Biochemist: The target is a bacterial acyl carrier protein: MNNDVFEKVQAIIVEQFEKDPQEVTRDKLLVEDLELDSLDMFDFVCALEKEYDFHFEREMGSSVGTVGDIVEQLEQHLSK

The starting nanobody, numbered sequentially along its chain, is: QVKLQESGGGLVQPGGSLRLSCASSVPLSILNVVGWYRQAPGKQRELVAGIDRGSRTRYADSVKGRFTISRDDAKNTVFLQMNSLTTEDTAVYYCNALRLIPGGFLRYWGQGTQVTVSS

Structure prediction before any mutation:
Amino acid sequence: MNNDVFEKVQAIIVEQFEKDPQEVTRDKLLVEDLELDSLDMFDFVCALEKEYDFHFEREMGSSVGTVGDIVEQLEQHLSK
Amino acid sequence: QVKLQESGGGLVQPGGSLRLSCASSVPLSILNVVGWYRQAPGKQRELVAGIDRGSRTRYADSVKGRFTISRDDAKNTVFLQMNSLTTEDTAVYYCNALRLIPGGFLRYWGQGTQVTVSS
């Protein structure tokens, strides 16, 4: 099982938003479960774009709600 | 579709000021955060500033105290006032927006406006 992207995303969330690593699992909703507000989400998306040197394009993030969704989007982008 | 159009870039001497504008094709109330990124030649895009619908702001450390982000909802426009400019501020400045939706988010980018700080 390849967890490299998940572990990096988890580390960013834990470090940047002071979350317990055990709370940050693939099924957690970024807004509703992890309680990221609009500026937190803005900062988080910026951190991901910087980490992987890309930008979420218009409409790419429309199906993203959980940590796992973000990980899947990033994995798809990196495999291009 | 949401469109963001930047304006106000140009050439300015060190120590000078510029004011950038980002006009939105939709009401700003639809966009949870509007902000500015910049990209200097050979570098990654970096966050400059962001402002949410409640007018809370975020700034990169490198611009804090010199740049001010603001919004005018009646004009559907977000502004970046840039003071005390240095050559390190030379970059293409991109307006961007984050819209939170049920189950996700959408990301929008403008076309960019060039800012050049040079004597």

Where do they meet?

Structural biologist: All structures and binding outcomes here are computed, not measured. The nanobody covers the target's helical patch around L39, M41, F42 and V45. Binder R56, R58 and R107 pair with target D37, D43 and E49, while CDR3 runs alongside target residues 58 to 65. Each step is compared with the best design so far, the parent sequence.

Biochemist: Which way does the swap L106W shift predicted affinity?

Structural biologist: Neither way, so the parent sequence stays. Tryptophan keeps leucine's contacts with target E59 and S62 and adds target R58, but binder F105 loses a backbone hydrogen bond to S62, perhaps cancelling any gain.

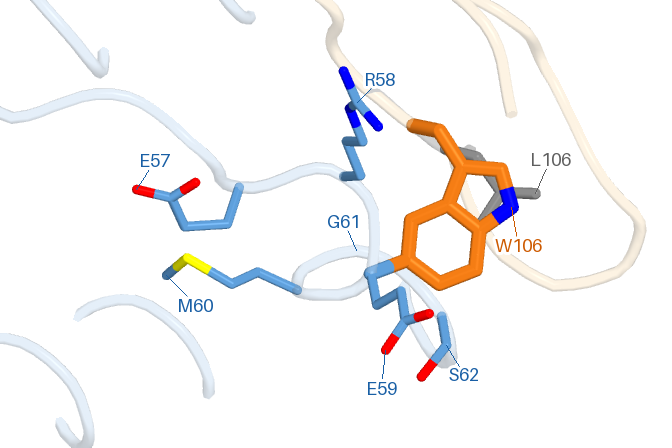
L106W near target R58, E59 and S62, with the old side chain gray, the new one orange and target residues blue. In every panel, a dashed line is a polar contact in that particular model; the text follows the consensus of the predictions, so the two can differ.

Biochemist: Does the G35V, L100H variant bind more tightly?

Structural biologist: No, far less tightly by prediction, and no reliable complex emerges. Binder G35 grazed target F42, and L100 rested on S38 and M41. Valine may crowd the former spot, or polar histidine may suit the latter poorly.

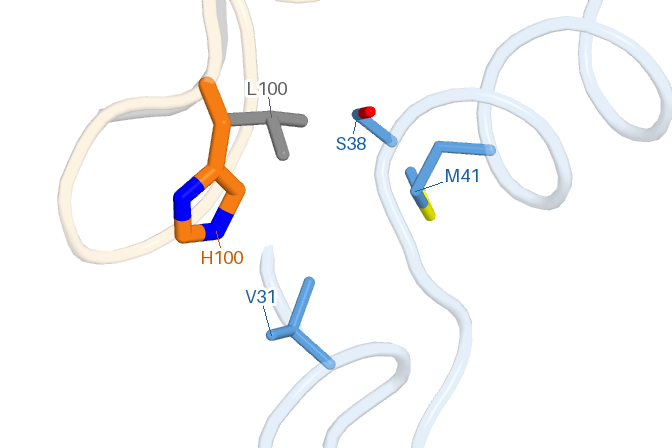
L100H beside target S38 and M41.

Biochemist: How would you rate G50S, in CDR2?

Structural biologist: Beneficial, the prediction says, and it enters the parent sequence. Glycine hardly reached target F42, whereas serine sits against it, plausibly filling a small gap. The framework contacts shift too: binder Y37 hydrogen-bonds to target H55, and Q44 trades D53 for K50, which R45 also meets.

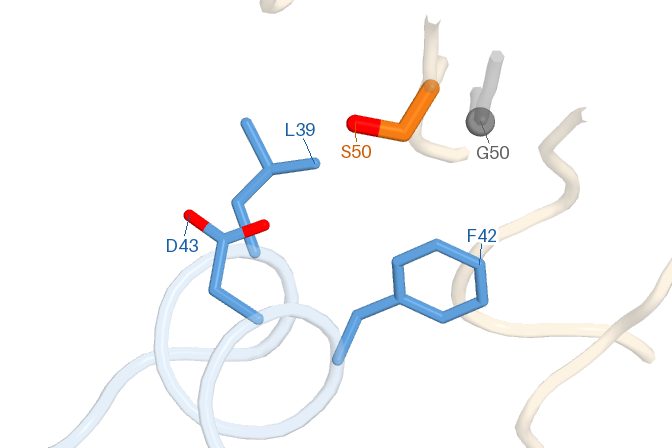
G50S beside target L39, F42 and D43.

Biochemist: What is the effect of G35S, in CDR1?

Structural biologist: Strongly negative for predicted binding. This serine also reaches target F42, but the framework's new links to H55 and K50 disappear. Position 35 may have no room for a side chain, which would fit the valine result too.

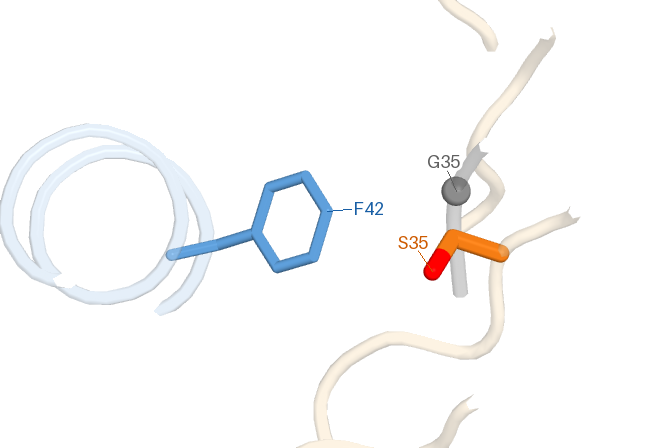
G35S beside target F42.

Biochemist: Does G104S favour binding or disfavour it?

Structural biologist: Neither, in the model, so glycine stays. Its backbone hydrogen bond to target V64 gives way to glancing contacts with M60 and V64. That bond seems dispensable here.

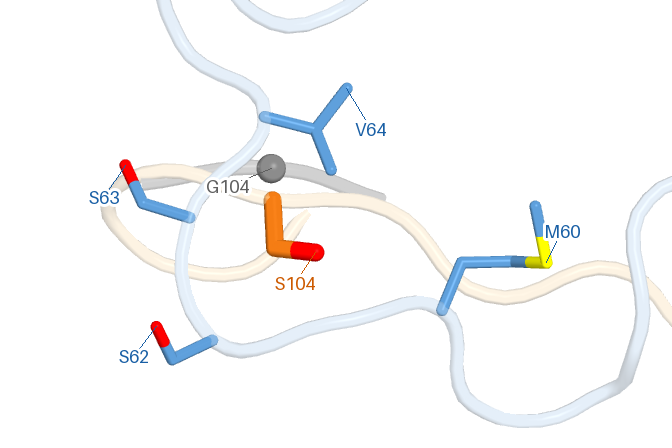
G104S near target M60 and V64.

Biochemist: Would L98K hurt binding?

Structural biologist: Yes, it's predicted to hurt badly, leaving no credible docking arrangement. Leucine lay against target M41 and F42, and burying a charge on that greasy surface is probably costly.

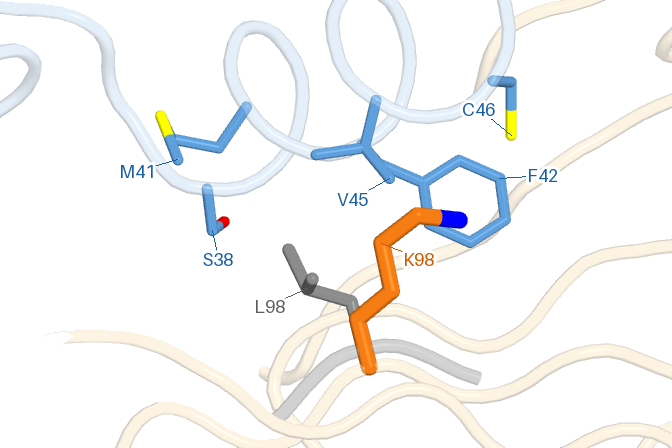
L98K laid onto the parent's pose, near target M41, F42 and V45.

Biochemist: Which way do G103Q and G104T move affinity?

Structural biologist: Predicted affinity holds level, so neither is kept. Position 103 retains its backbone bond to target V64 but loses G65. Threonine exchanges V64 for hydrogen bonds to the G61 and S62 backbone. This part of CDR3 appears adaptable.

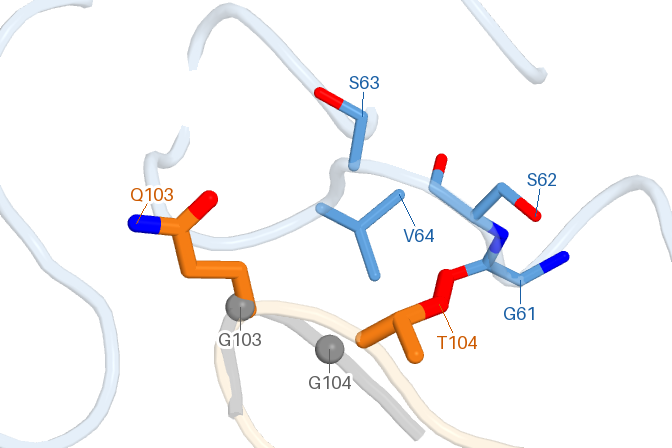
G103Q and G104T alongside target G61, S62 and V64.

Biochemist: Does S50H with F105S bind more tightly?

Structural biologist: No, much less tightly in the model, which finds no dependable pose. Binder F105 nestled among target M41, V45, F56, V64 and I70, a hydrophobic pocket serine cannot fill. Histidine may also be too bulky beside target F42.

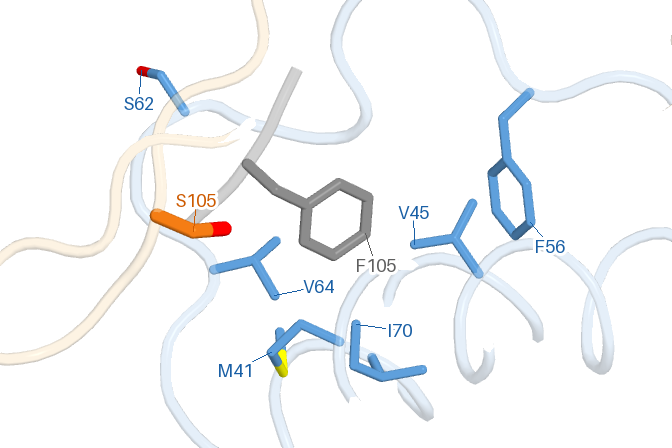
F105S with target M41, V45, F56, V64 and I70.

Biochemist: How do you rate R56Y with F105Y?

Structural biologist: Very harmful to predicted binding. Position 56 loses its salt bridge to target D37 and only brushes L39. Y105 stays in the pocket but loses target F56 and the backbone bond to S62. The missing charge or a buried hydroxyl could be responsible.

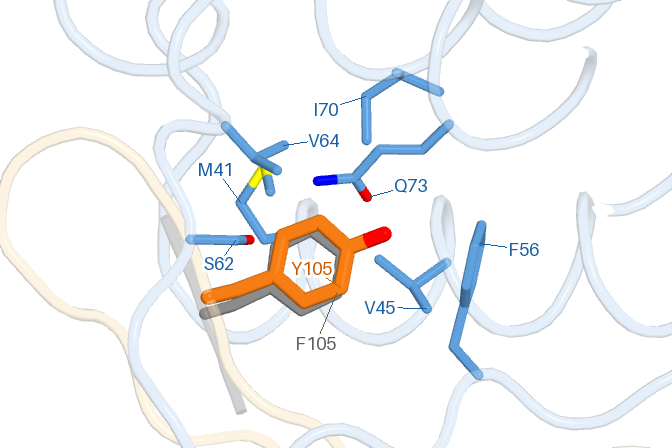
F105Y among target M41, V45, F56, V64 and I70.

Biochemist: And the effect of F105S with R107I?

Structural biologist: Sharply negative, as computed. S105 gives up the pocket and makes only a backbone bond to target V64. Isoleucine still touches V45, but loses arginine's contact with F56 and its salt bridge to E49. Both losses plausibly matter.

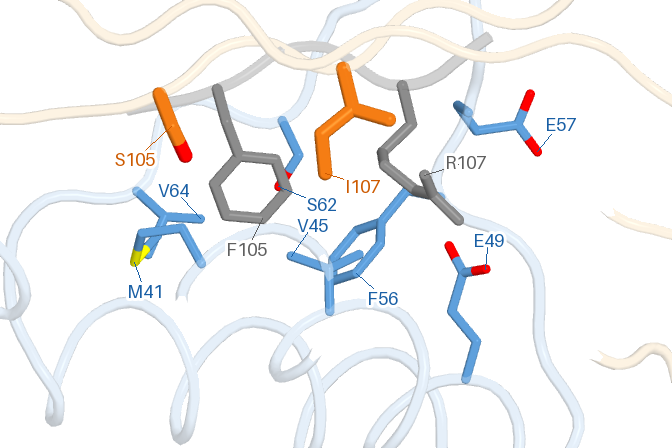
F105S and R107I near target V45, E49, F56 and V64.

Biochemist: Do R99Q and G103Y favour binding?

Structural biologist: They favour it in the prediction, and both join the parent sequence. Tyrosine replaces glycine's backbone bonds with packing against target S63 and G65 and a hydrogen bond to D69. Position 99 has no lasting target contact before or after, so tyrosine is the likelier contributor, though it isn't tested alone.

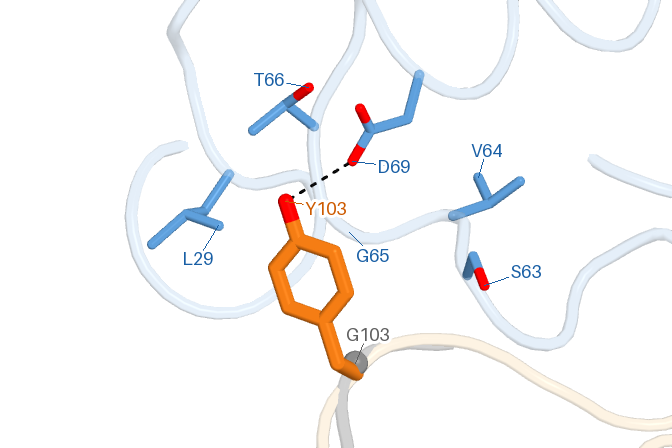
G103Y beside target S63, G65 and D69.

Biochemist: Would S50V with Y103E hurt?

Structural biologist: Yes, a large loss is predicted. Valine still meets target F42, but glutamate merely skims residues 61 to 64, losing tyrosine's contacts, and nearby D69 may repel it. The framework also lets go of target E49 and K50.

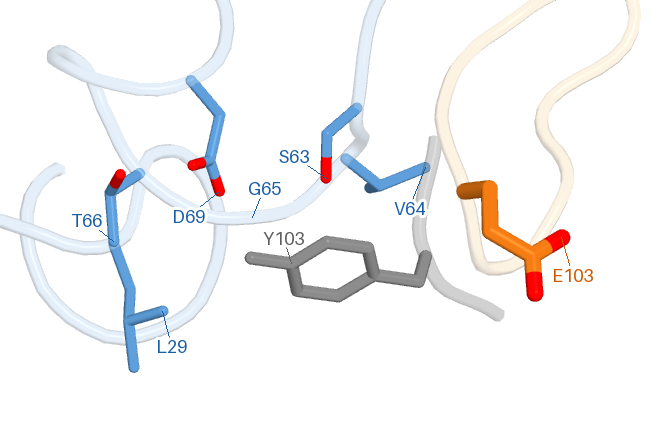
Y103E near target S63, G65 and D69.

Biochemist: Where do N96K and R107S send affinity?

Structural biologist: Downward, by prediction. Lysine keeps asparagine's contact with target F42, adds C46 and takes over the salt bridge to E49. Serine, however, loses arginine's packing on V45 and F56 and its backbone bond to target R58. Relocating the charge apparently doesn't replace everything arginine did.

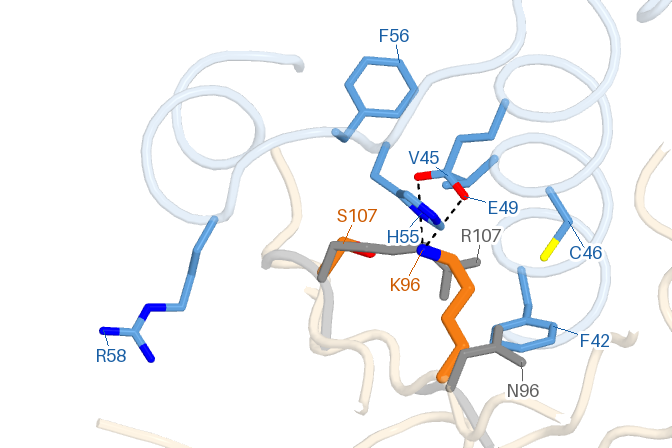
N96K and R107S around target F42, E49 and F56.

Biochemist: Does I101F with L106W bind more tightly?

Structural biologist: Yes, it's predicted to, and both are carried forward. Position 101 loses its contact with target S62, while 106 moves from target E59 to R58, where an aromatic ring can lie against arginine. Binder Y103 and G104 gain backbone bonds to V64, although Y103 releases S63 and D69. Since L106W alone made no difference earlier, the gain may depend on the surrounding loop.

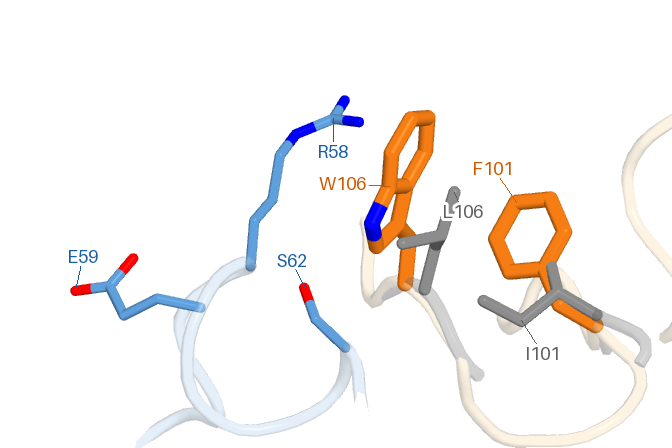
I101F and L106W near target R58, E59 and S62.

Biochemist: How would you rate R58T with W106T?

Structural biologist: Very harmful, going by the model. Binder R58 formed salt bridges with target D40 and D43, and both packed against L39 and hydrogen-bonded to its backbone. Threonine scarcely reaches L39. T106 still touches the target's own R58, so I suspect mainly the lost salt bridges.

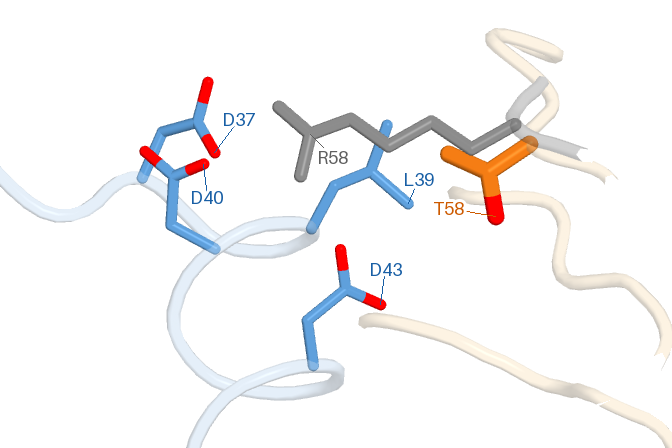
R58T near target L39, D40 and D43.

Biochemist: What is the effect of A97T?

Structural biologist: Negative, as predicted. Either residue only grazes target F42, and binder Y103 loses contact with G65. The contacts don't really explain this one.

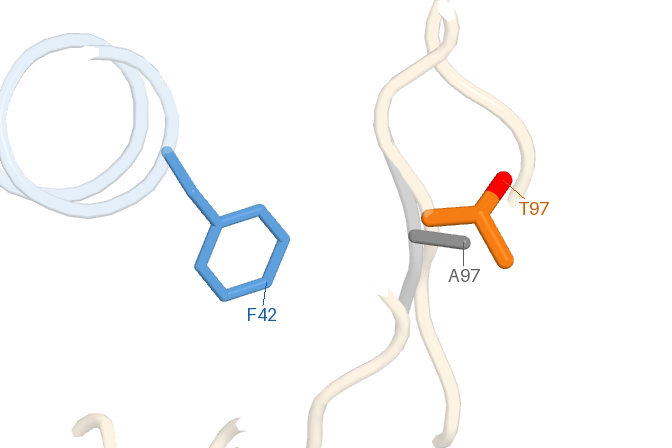
A97T near target F42.

Biochemist: Do D52S and L100S favour binding or disfavour it?

Structural biologist: They strongly disfavour it in the model. S52 keeps aspartate's contact with target L39, but S100 no longer reaches S38 and M41. Losing leucine's hydrophobic cover is the likelier cause, consistent with the earlier variant containing L100H.

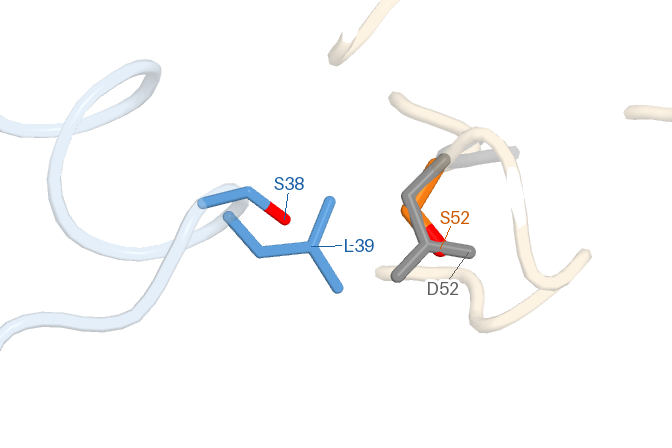
D52S beside target S38 and L39.

Biochemist: Would Y103G with W106L hurt?

Structural biologist: Yes, predicted binding weakens. Glycine keeps the backbone bond to target V64 but loses tyrosine's packing against L29 and G65, while leucine still meets target R58. That suggests the ring at 103 matters, though both positions change together.

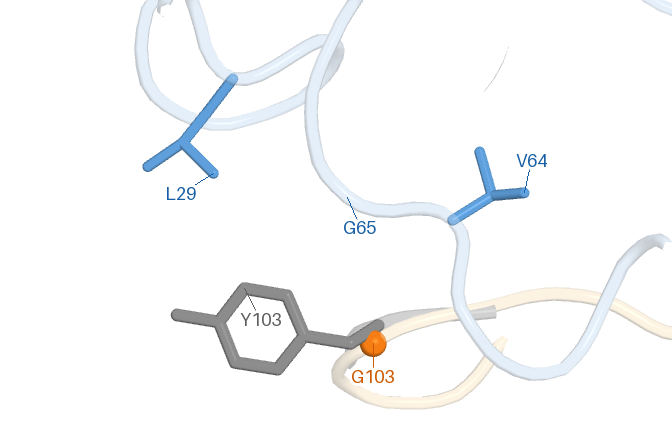
Y103G near target L29, V64 and G65.

Biochemist: Which design is best overall?

Structural biologist: The one carrying G50S, R99Q, I101F, G103Y and L106W. It is predicted to bind far better than the start, with a confidently modelled interface: QVKLQESGGGLVQPGGSLRLSCASSVPLSILNVVGWYRQAPGKQRELVASIDRGSRTRYADSVKGRFTISRDDAKNTVFLQMNSLTTEDTAVYYCNALQLFPYGFWRYWGQGTQVTVSS

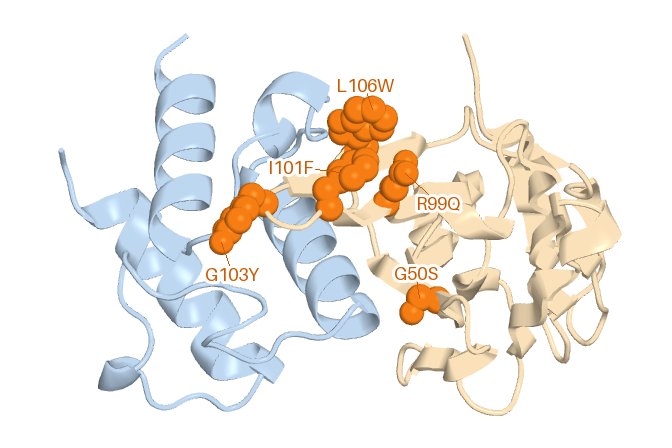
The final complex, with the target pale blue, the binder pale orange and side chains that differ from the start as orange spheres.

Biochemist: So what does this target want from a binder?

Structural biologist: The predictions favour a hydrophobic centre: binder L98 and L100 over target M41, with L98 also on F42, and F105 in the pocket formed by V45, F56, V64 and I70. Around it, they favour arginines at binder 56, 58 and 107, facing target D37, D40, D43 and E49. Beside target F42 they prefer small residues: glycine at 35, serine at 50 and alanine at 97. The CDR3 tip is more forgiving, with the best design placing tyrosine at 103 and tryptophan at 106.

They argue against charge at 98, a side chain at 35, polar replacements at 100 or 105, glutamate at 103 and removing those arginines. The clearest evidence is at 35, 50, 97 and 98, where single swaps change the outcome; the rest leans mostly on paired swaps.